# Mutating a minibinder against a META domain-containing protein

The target was a META domain-containing protein from Altericroceibacterium indicum.

Target sequence: MTNKTTKILLGLAPLLLAGCATNSQLTTGDSIRELAGTSWELLTPHTISGNTPKLEKGQYTITFGDNGQLFAKLDCNRGSAQWSQNVTSGGAGSLTISPVAMTKVMCPTGSLDTLLAKQLQDVRSYSISDGLLSLSLQPYGDTIIWRPIRK

Starting binder sequence: GKSAEEILQEFLEEFAKKFSGSGTAAEAFENFNEFYEKYYPLLKENEDADEILWYIFMAALEALNQ

In silico complex, binder last:
């Protein structure tokens, strides 16, 4: 039971509304936002060091917000960026992610937090196949594979 | 020690004061980061508290990017 959790969340909402204007970015036309409202957990990292760290559940996630914001849970750190896509075919297309603003807590040795923050900026395309999201990185086309999180 | 609920309450109260004074998204992110550095080590072992902190992070930054 999370009754006290609910009270904490209610305390945050009035602040957020008072501090910001809401801007609807609903764009009609040529772009279908397949990724909007979806969340993903890292399944297969791309590491250069040859070390393959054990991945814990929920340790590395990305969420594509409806308003063009990307939210990243990167181990002990949290990141934010902007994202945009153009669908080329059902389940694939271009994807651009801006530089990631990230919190500055020191994660345990071996964490992928900074590597993933950098790699997200290098994403240039995506594909969804068999329920998995593959992000392709410039310049060599390496991939990072993610599985869906159901909310 | 304090409970995770008490710690989250302190975080929300302190963050709300600083958030209302922020002029830019970058300033607001730095204010969040300051409180995140203070409170995350106290909350990281509690799954419920960690998840609530994640949702607070997303909600705060979504509002700032509007």

All structures and binding outcomes described here were computed, and none was measured.

## 1. Y36G

Y36G, in the binder's second helix, gave weaker predicted binding than the parent (the best design so far, here the starting sequence). Tyr36 had hydrogen-bonded to the target's Arg78 and Cys76 backbone while lying against Arg78, Thr103 and Val105. The mutant could not be placed reliably, probably because glycine offers neither ring nor hydroxyl and also destabilizes helices.

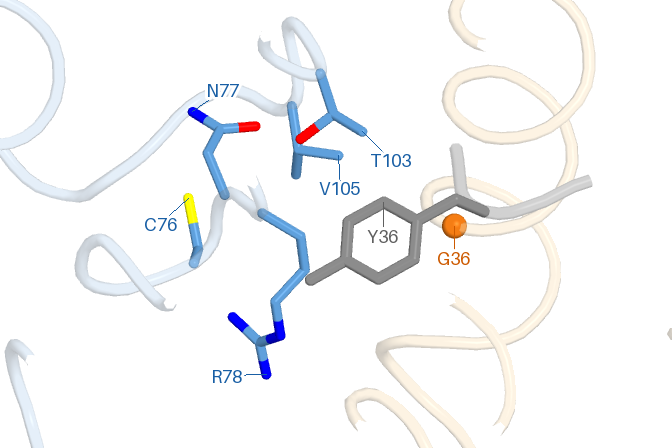
Y36G beside target Cys76, Arg78, Thr103 and Val105, with the old side chain gray, the new residue orange and the target's residues blue. Throughout, dashed lines are the polar contacts of just the one model drawn; only those that persist from model to model count as bonds in the text.

## 2. E5R

The first-helix mutation E5R left predicted binding essentially unchanged, and the parent was kept. Neither glutamate nor arginine touched the target consistently, which may explain why charge reversal was tolerated. New contacts elsewhere, from binder Leu61 to target Phe71 and binder Asn65 to target Gln69, brought no net benefit.

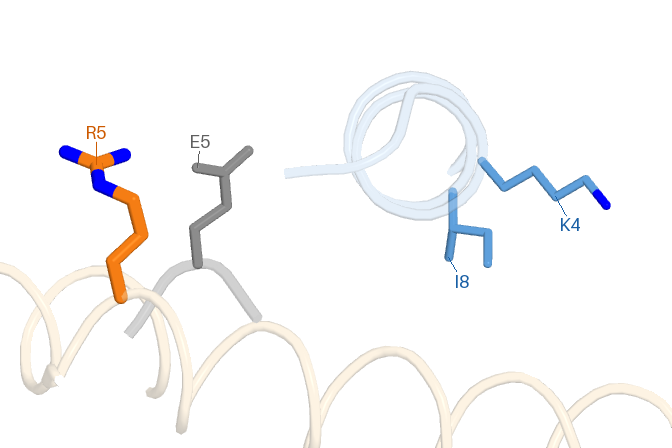
E5R with target Lys4 and Ile8.

## 3. N33D

With N33D in the second helix, predicted binding was weaker. Asn33 had rested on target Thr103 and hydrogen-bonded to the backbone of Lys104, whereas the mutant's binding position was uncertain. Aspartate is similar in size but charged and unable to donate a hydrogen bond, a plausible handicap beside the target's backbone.

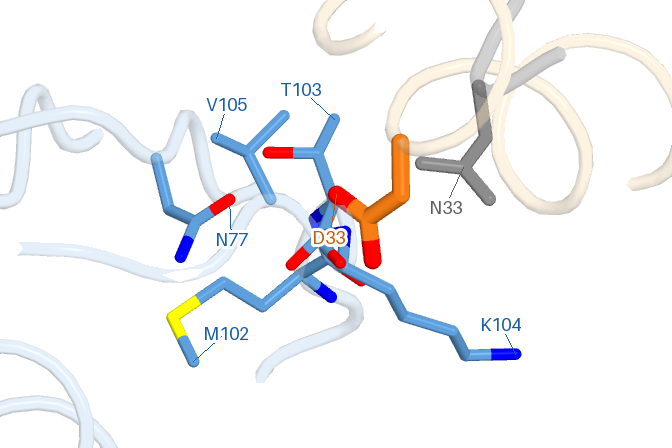
E­xchange N33D, laid onto the parent's pose, near target Thr103 and Lys104.

## 4. E62Q

E62Q, in the third helix, made no appreciable difference to predicted binding and was not kept. Glu62 had hydrogen-bonded through its own backbone to target Gln69. Gln62 instead lay against target Phe71, and binder Asn33 gained contact with target Lys104. The negative charge seemed dispensable in this parent, at least with side-chain length preserved.

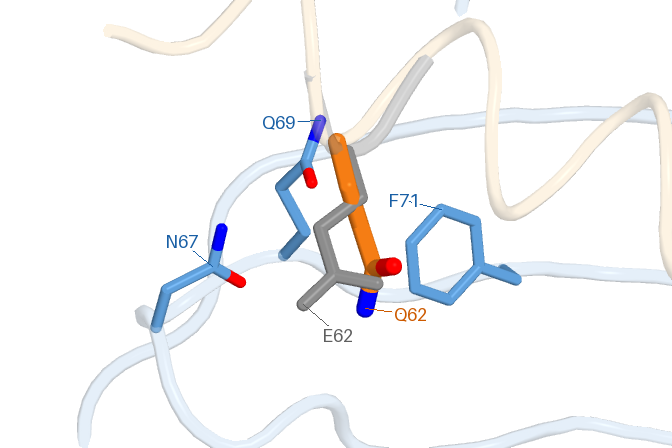
E62Q among target Asn67, Gln69 and Phe71.

## 5. F57N

Predicted binding weakened with F57N, also in the third helix. Phe57 had covered target Arg78 and Gly79, and no dependable arrangement emerged without it. A flat ring can lie along an arginine and over the surface that glycine leaves open, which a small polar amide probably could not match.

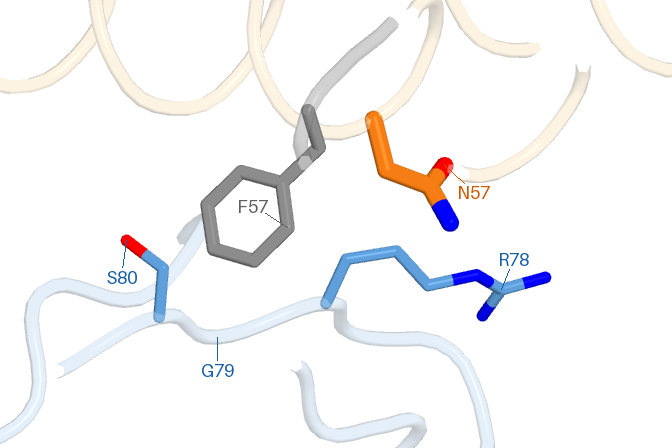
F57N next to target Arg78, Gly79 and Ser80.

## 6. N65D

N65D, in the binder's terminal loop, was about level with the parent in predicted binding and was dropped. Asn65 had touched target Gln69, but Asp65 found no lasting partner and the binder moved. That peripheral contact apparently contributed little.

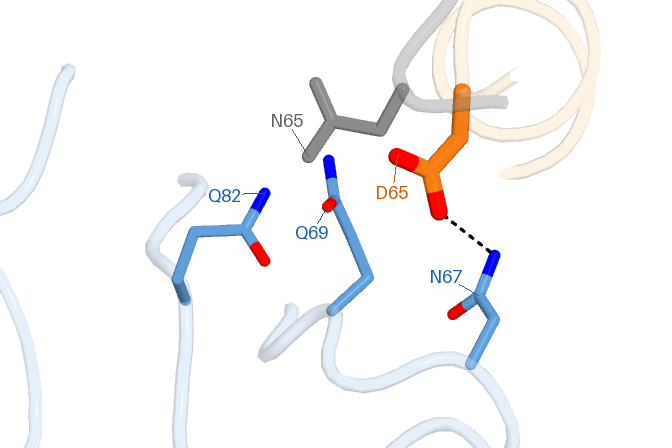
N65D near target Asn67, Gln69 and Gln82, with the old binder laid onto the new pose.

## 7. A16L

A16L, in the first helix, made predicted binding stronger, and this mutant became the parent. Neither alanine nor leucine held a contact with the target, but the binder settled differently. Its Phe29 left target Met102 and Thr103 for Arg78 and Gly79, and its Asn33 switched its hydrogen bond from the target's Lys104 backbone to that of Met102. The larger leucine may have altered packing among the binder's helices, though the contacts do not establish this.

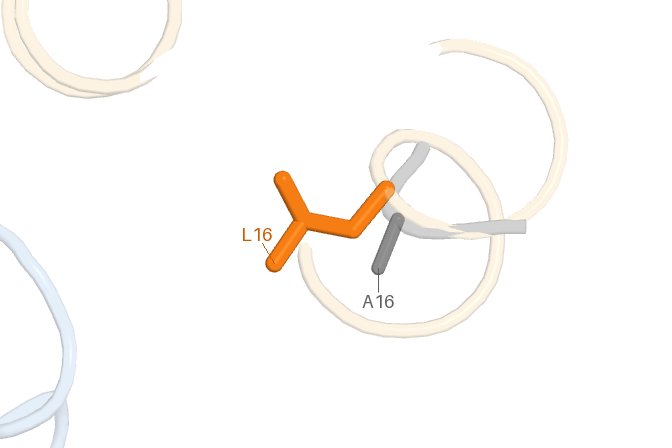
A16L with the old binder laid onto the new pose and no target residue close enough to draw.

## 8. F32Y

F32Y, in the second helix, led to much weaker predicted binding. Phe32 had sat against target Thr103, and the mutant had no trustworthy placement. Tyrosine adds only a hydroxyl, so this site may have lacked the room or the hydrogen-bonding partner for a polar atom.

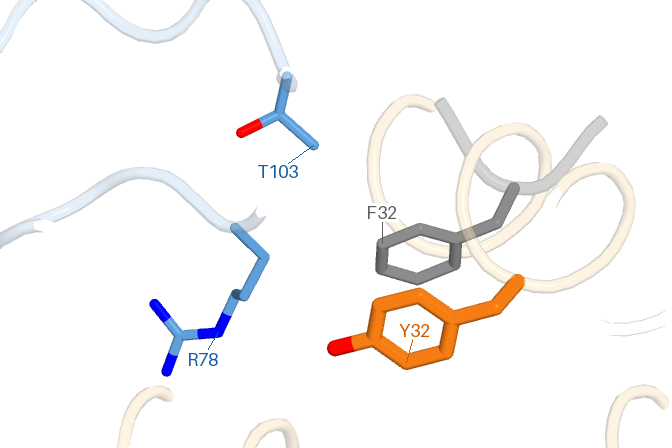
F32Y beside target Arg78 and Thr103.

## 9. W54F

Exchanging third-helix aromatics with W54F weakened predicted binding. Trp54 had spanned target Phe71 and Arg78, whereas Phe54 reached only Phe71. As the binder repositioned, its Phe29 gained target Met102, but Phe29 and Asp50 lost packing against target Arg78, and Asn33 lost its hydrogen bond to the Met102 backbone. Tryptophan's broader ring system seemed the better fit.

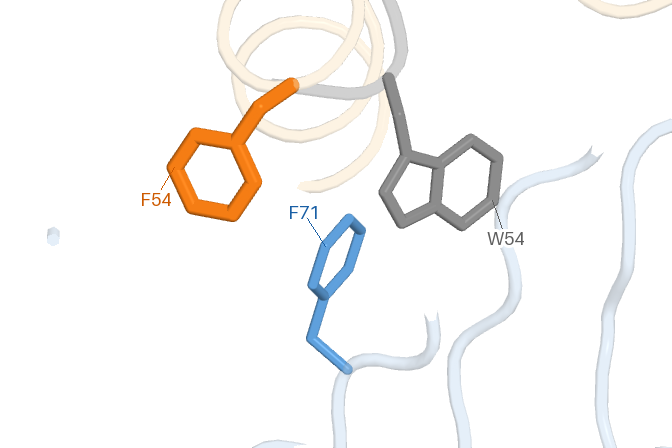
W54F and target Phe71, with the old binder laid onto the new pose.

## 10. E62F

For E62F, predicted binding was weaker. Glu62 had no persistent partner in this parent, while Phe62 met target Ala18 in an altered pose. Binder Phe29 gave up target Arg78, Gly79 and Ser80 for Met102, although binder Asn33 and Tyr36 gained contacts with target Lys104 and Arg78, respectively. The new hydrophobic contact may have drawn the binder into a less favorable position.

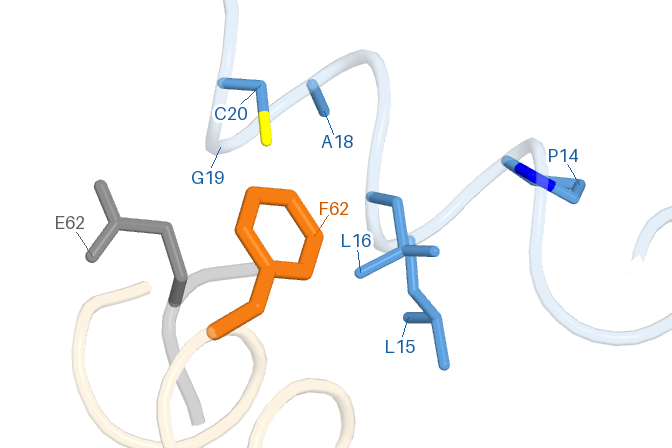
E62F near target Leu15, Leu16 and Ala18, with the old binder laid onto the new pose.

## 11. F32H

The F32H mutant was predicted to bind far more weakly. With histidine replacing the phenyl ring that had lain on target Thr103, the complex could not be modelled convincingly. Histidine is smaller than phenylalanine and tyrosine is larger, so their shared polarity was a likelier problem than size.

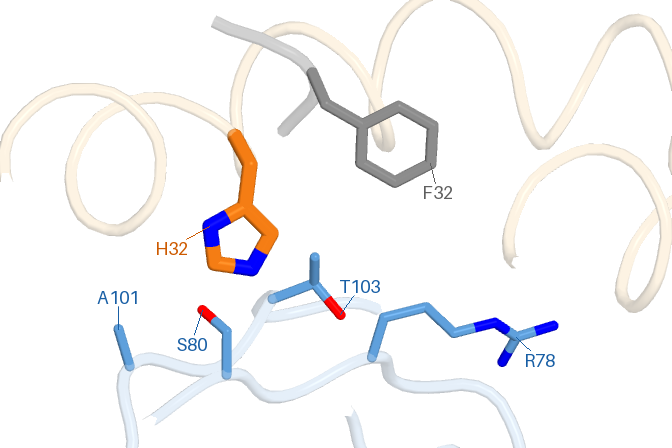
F32H among target Arg78, Ser80, Ala101 and Thr103.

## 12. E51W

E51W, in the third helix, sharply weakened predicted binding. Glu51 had formed a salt bridge with target Lys73, and the mutant's position was left unresolved. Tryptophan both removed the complementary charge and added considerable bulk, and either could have been responsible.

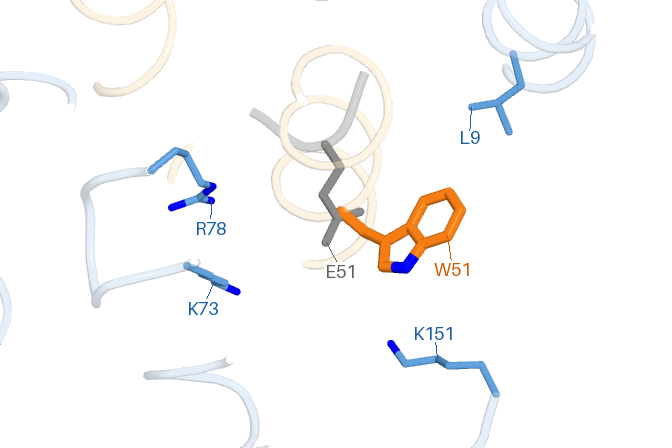
E51W with target Lys73 and Arg78.

## 13. D50K

Weaker predicted binding followed D50K, one position earlier in that helix. Asp50 had lain against target Arg78 in a salt bridge, but Lys50 only grazed it, as might be expected of two positive charges. The binder moved, with its Phe29 leaving target Arg78 and Gly79 and its Asn33 losing the bond to target Met102. Gains elsewhere, including binder Trp54 against target Ala72, did not compensate.

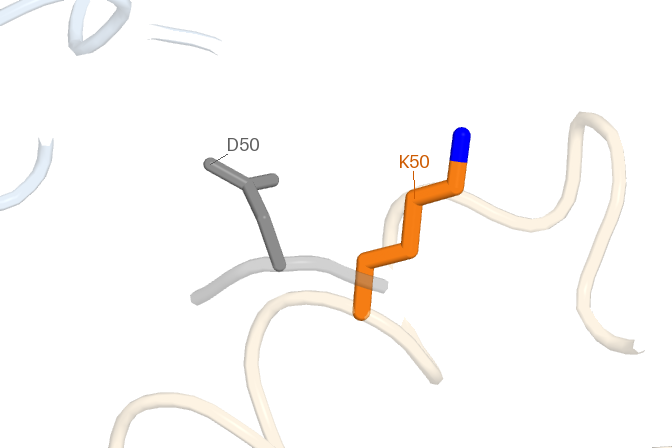
D50K with the old binder laid onto the new pose and no target residue near enough to show.

## 14. Q9L

Predicted binding stayed about the same with the first-helix mutation Q9L, so the parent remained. Neither side chain engaged the target consistently. A change in pose brought binder Tyr55 against the target's helical Leu12 and Leu16, but this extra hydrophobic contact produced no evident advantage.

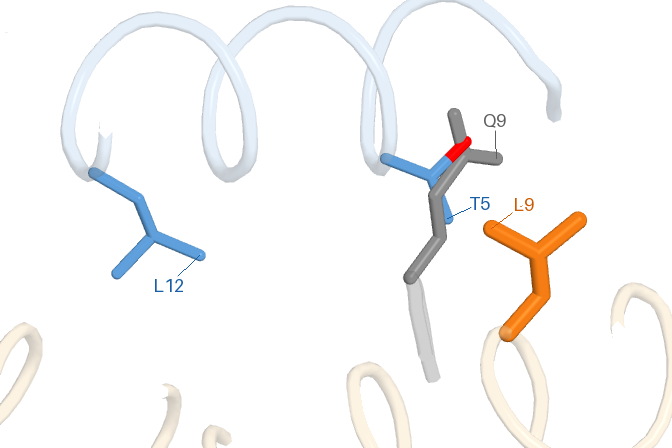
Q9L with target Thr5 and Leu12.

## 15. F57E

F57E made predicted binding much weaker. In this parent Phe57 had rested against target Phe71, and the mutant yielded no credible binding arrangement. Burying a carboxylate against an aromatic ring is costly. Together with F57N, this suggested that the position needed a large nonpolar side chain.

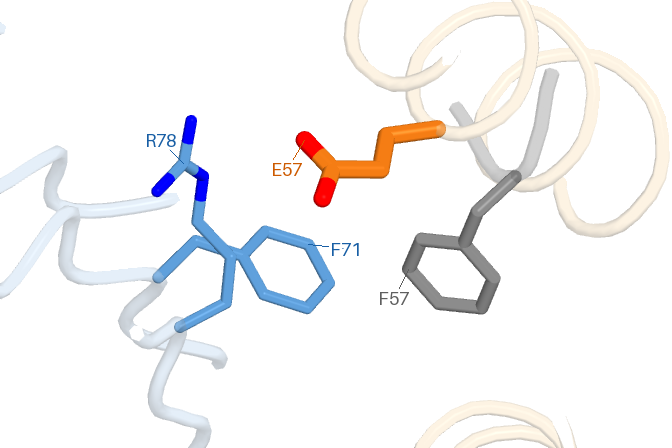
F57E, laid onto the parent's pose, beside target Phe71 and Arg78.

## 16. A63Y

With A63Y, late in the third helix, predicted binding came out weaker. Ala63 had just brushed target Leu16, while Tyr63 kept no regular contact. The binder was displaced, its Phe29 gaining target Met102 and its Glu37 gaining target Lys104. These contacts did not readily explain the decline, though tyrosine's bulk may have been awkward.

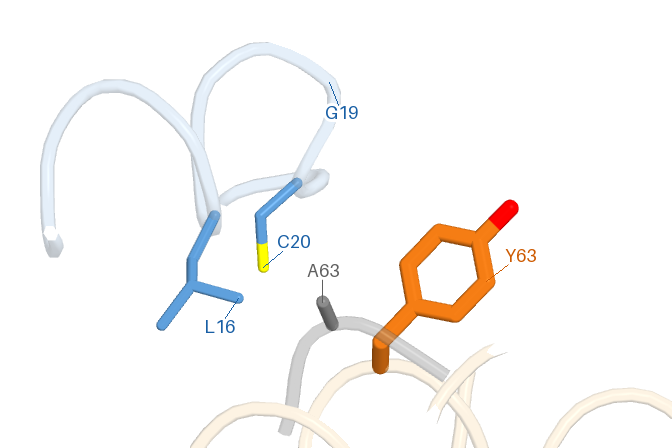
A63Y near target Leu16, Gly19 and Cys20.

## 17. L61V

L61V, in the third helix, gave much stronger predicted binding, and the mutant became the parent, retaining A16L. Both leucine and valine contacted target Phe71, but the binder was reseated. Its Phe32 and Tyr36 gained packing against target Arg78, and its Phe29 added target Met102. Binder Asn33 lost its bond to the Met102 backbone, and binder Asp50 lost packing against Arg78. The shorter valine plausibly let the binder's aromatic face fit more snugly.

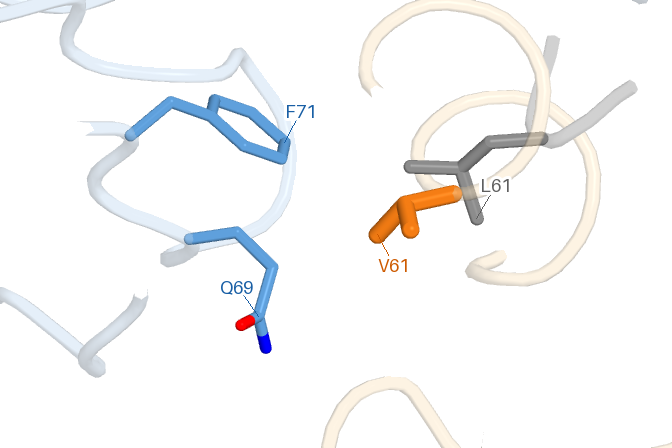
L61V beside target Gln69 and Phe71.

## 18. E62D

Shortening the side chain with E62D weakened predicted binding. In the new parent, Glu62 lay against target Gly65 and Phe71 and hydrogen-bonded to Asn67 and the Asp66 backbone, despite Asp66's like charge. Asp62 only skimmed Asp66 and Asn67, while binder Val61 gained target Gln69 as the complex adjusted. With the charge unchanged, lost reach was the likely cause, consistent with the earlier tolerance of the equally long glutamine.

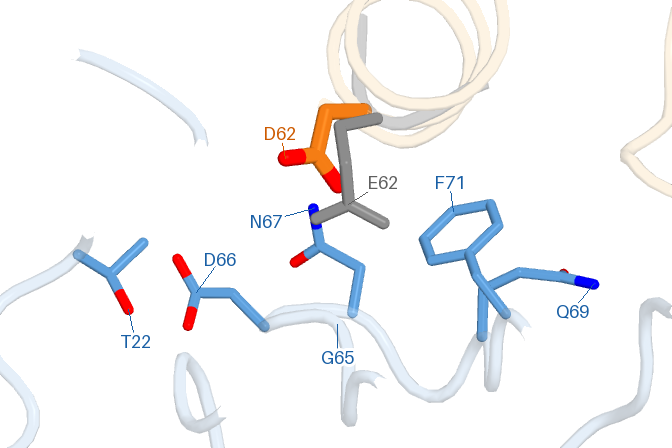
E62D among target Gly65, Asp66, Asn67 and Phe71.

## 19. W54F

When W54F was repeated on this parent, predicted binding was far weaker. Phe54 touched the same target residues as Trp54 had: Phe71, Ala72 and Arg78. However, binder Phe29 lost target Arg78 and Gly79, and binder Ala25 lost target Gln69. Gains around target Thr103 and Lys104, including a salt bridge from binder Glu30, did not make up the difference. The smaller ring probably covered its partners less fully.

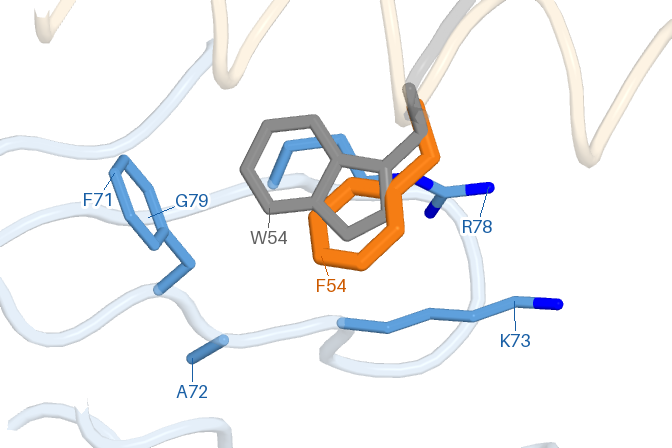
W54F with target Phe71, Ala72 and Arg78.

## What the target wants from a binder

The best design overall carried A16L and L61V. It had a confidently modelled interface and much stronger predicted binding than the starting design.

Final binder sequence: GKSAEEILQEFLEEFLKKFSGSGTAAEAFENFNEFYEKYYPLLKENEDADEILWYIFMAAVEALNQ

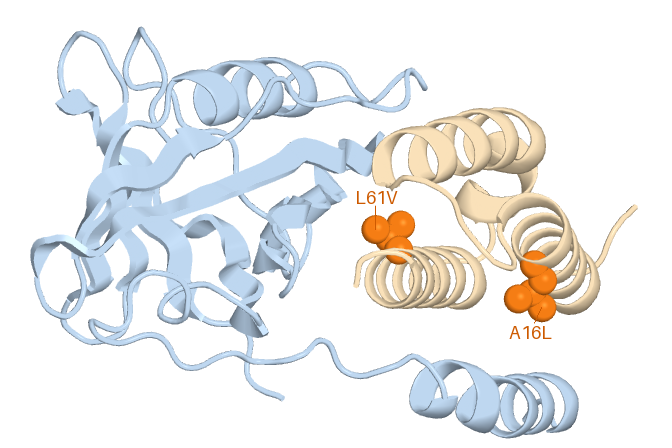
The final complex, with the target pale blue, the binder pale orange and the side chains changed by A16L and L61V as orange spheres.

The predictions favored an aromatic face on the binder's second and third helices, centered on target Arg78 and Phe71. Binder Phe29, Phe32, Tyr36 and Trp54 surrounded Arg78, while Trp54, Phe57, Met58 and Val61 covered Phe71. Binder Tyr36 also bonded to the target's Cys76 backbone and, with Tyr40, lay against target Val105. Of the residues compared, the preferred ones were phenylalanine at binder positions 32 and 57, tyrosine at 36, tryptophan at 54 and compact valine at 61. Leucine at 16 helped, apparently indirectly.

Around this core, the predictions favored neutral Asn33 near target Thr103, acidic residues at binder positions 50 and 51 toward target Arg78 and Lys73, and a long polar side chain at 62 to reach the target's Asp66 and Asn67 loop. They argued against polar replacements at binder positions 32 and 57, smaller residues at 36 and 54, a positive charge at 50, and bulky aromatics at 51, 62 or 63. The mutations at 5, 9 and 65 changed little, and added contacts alone did not ensure stronger predicted binding.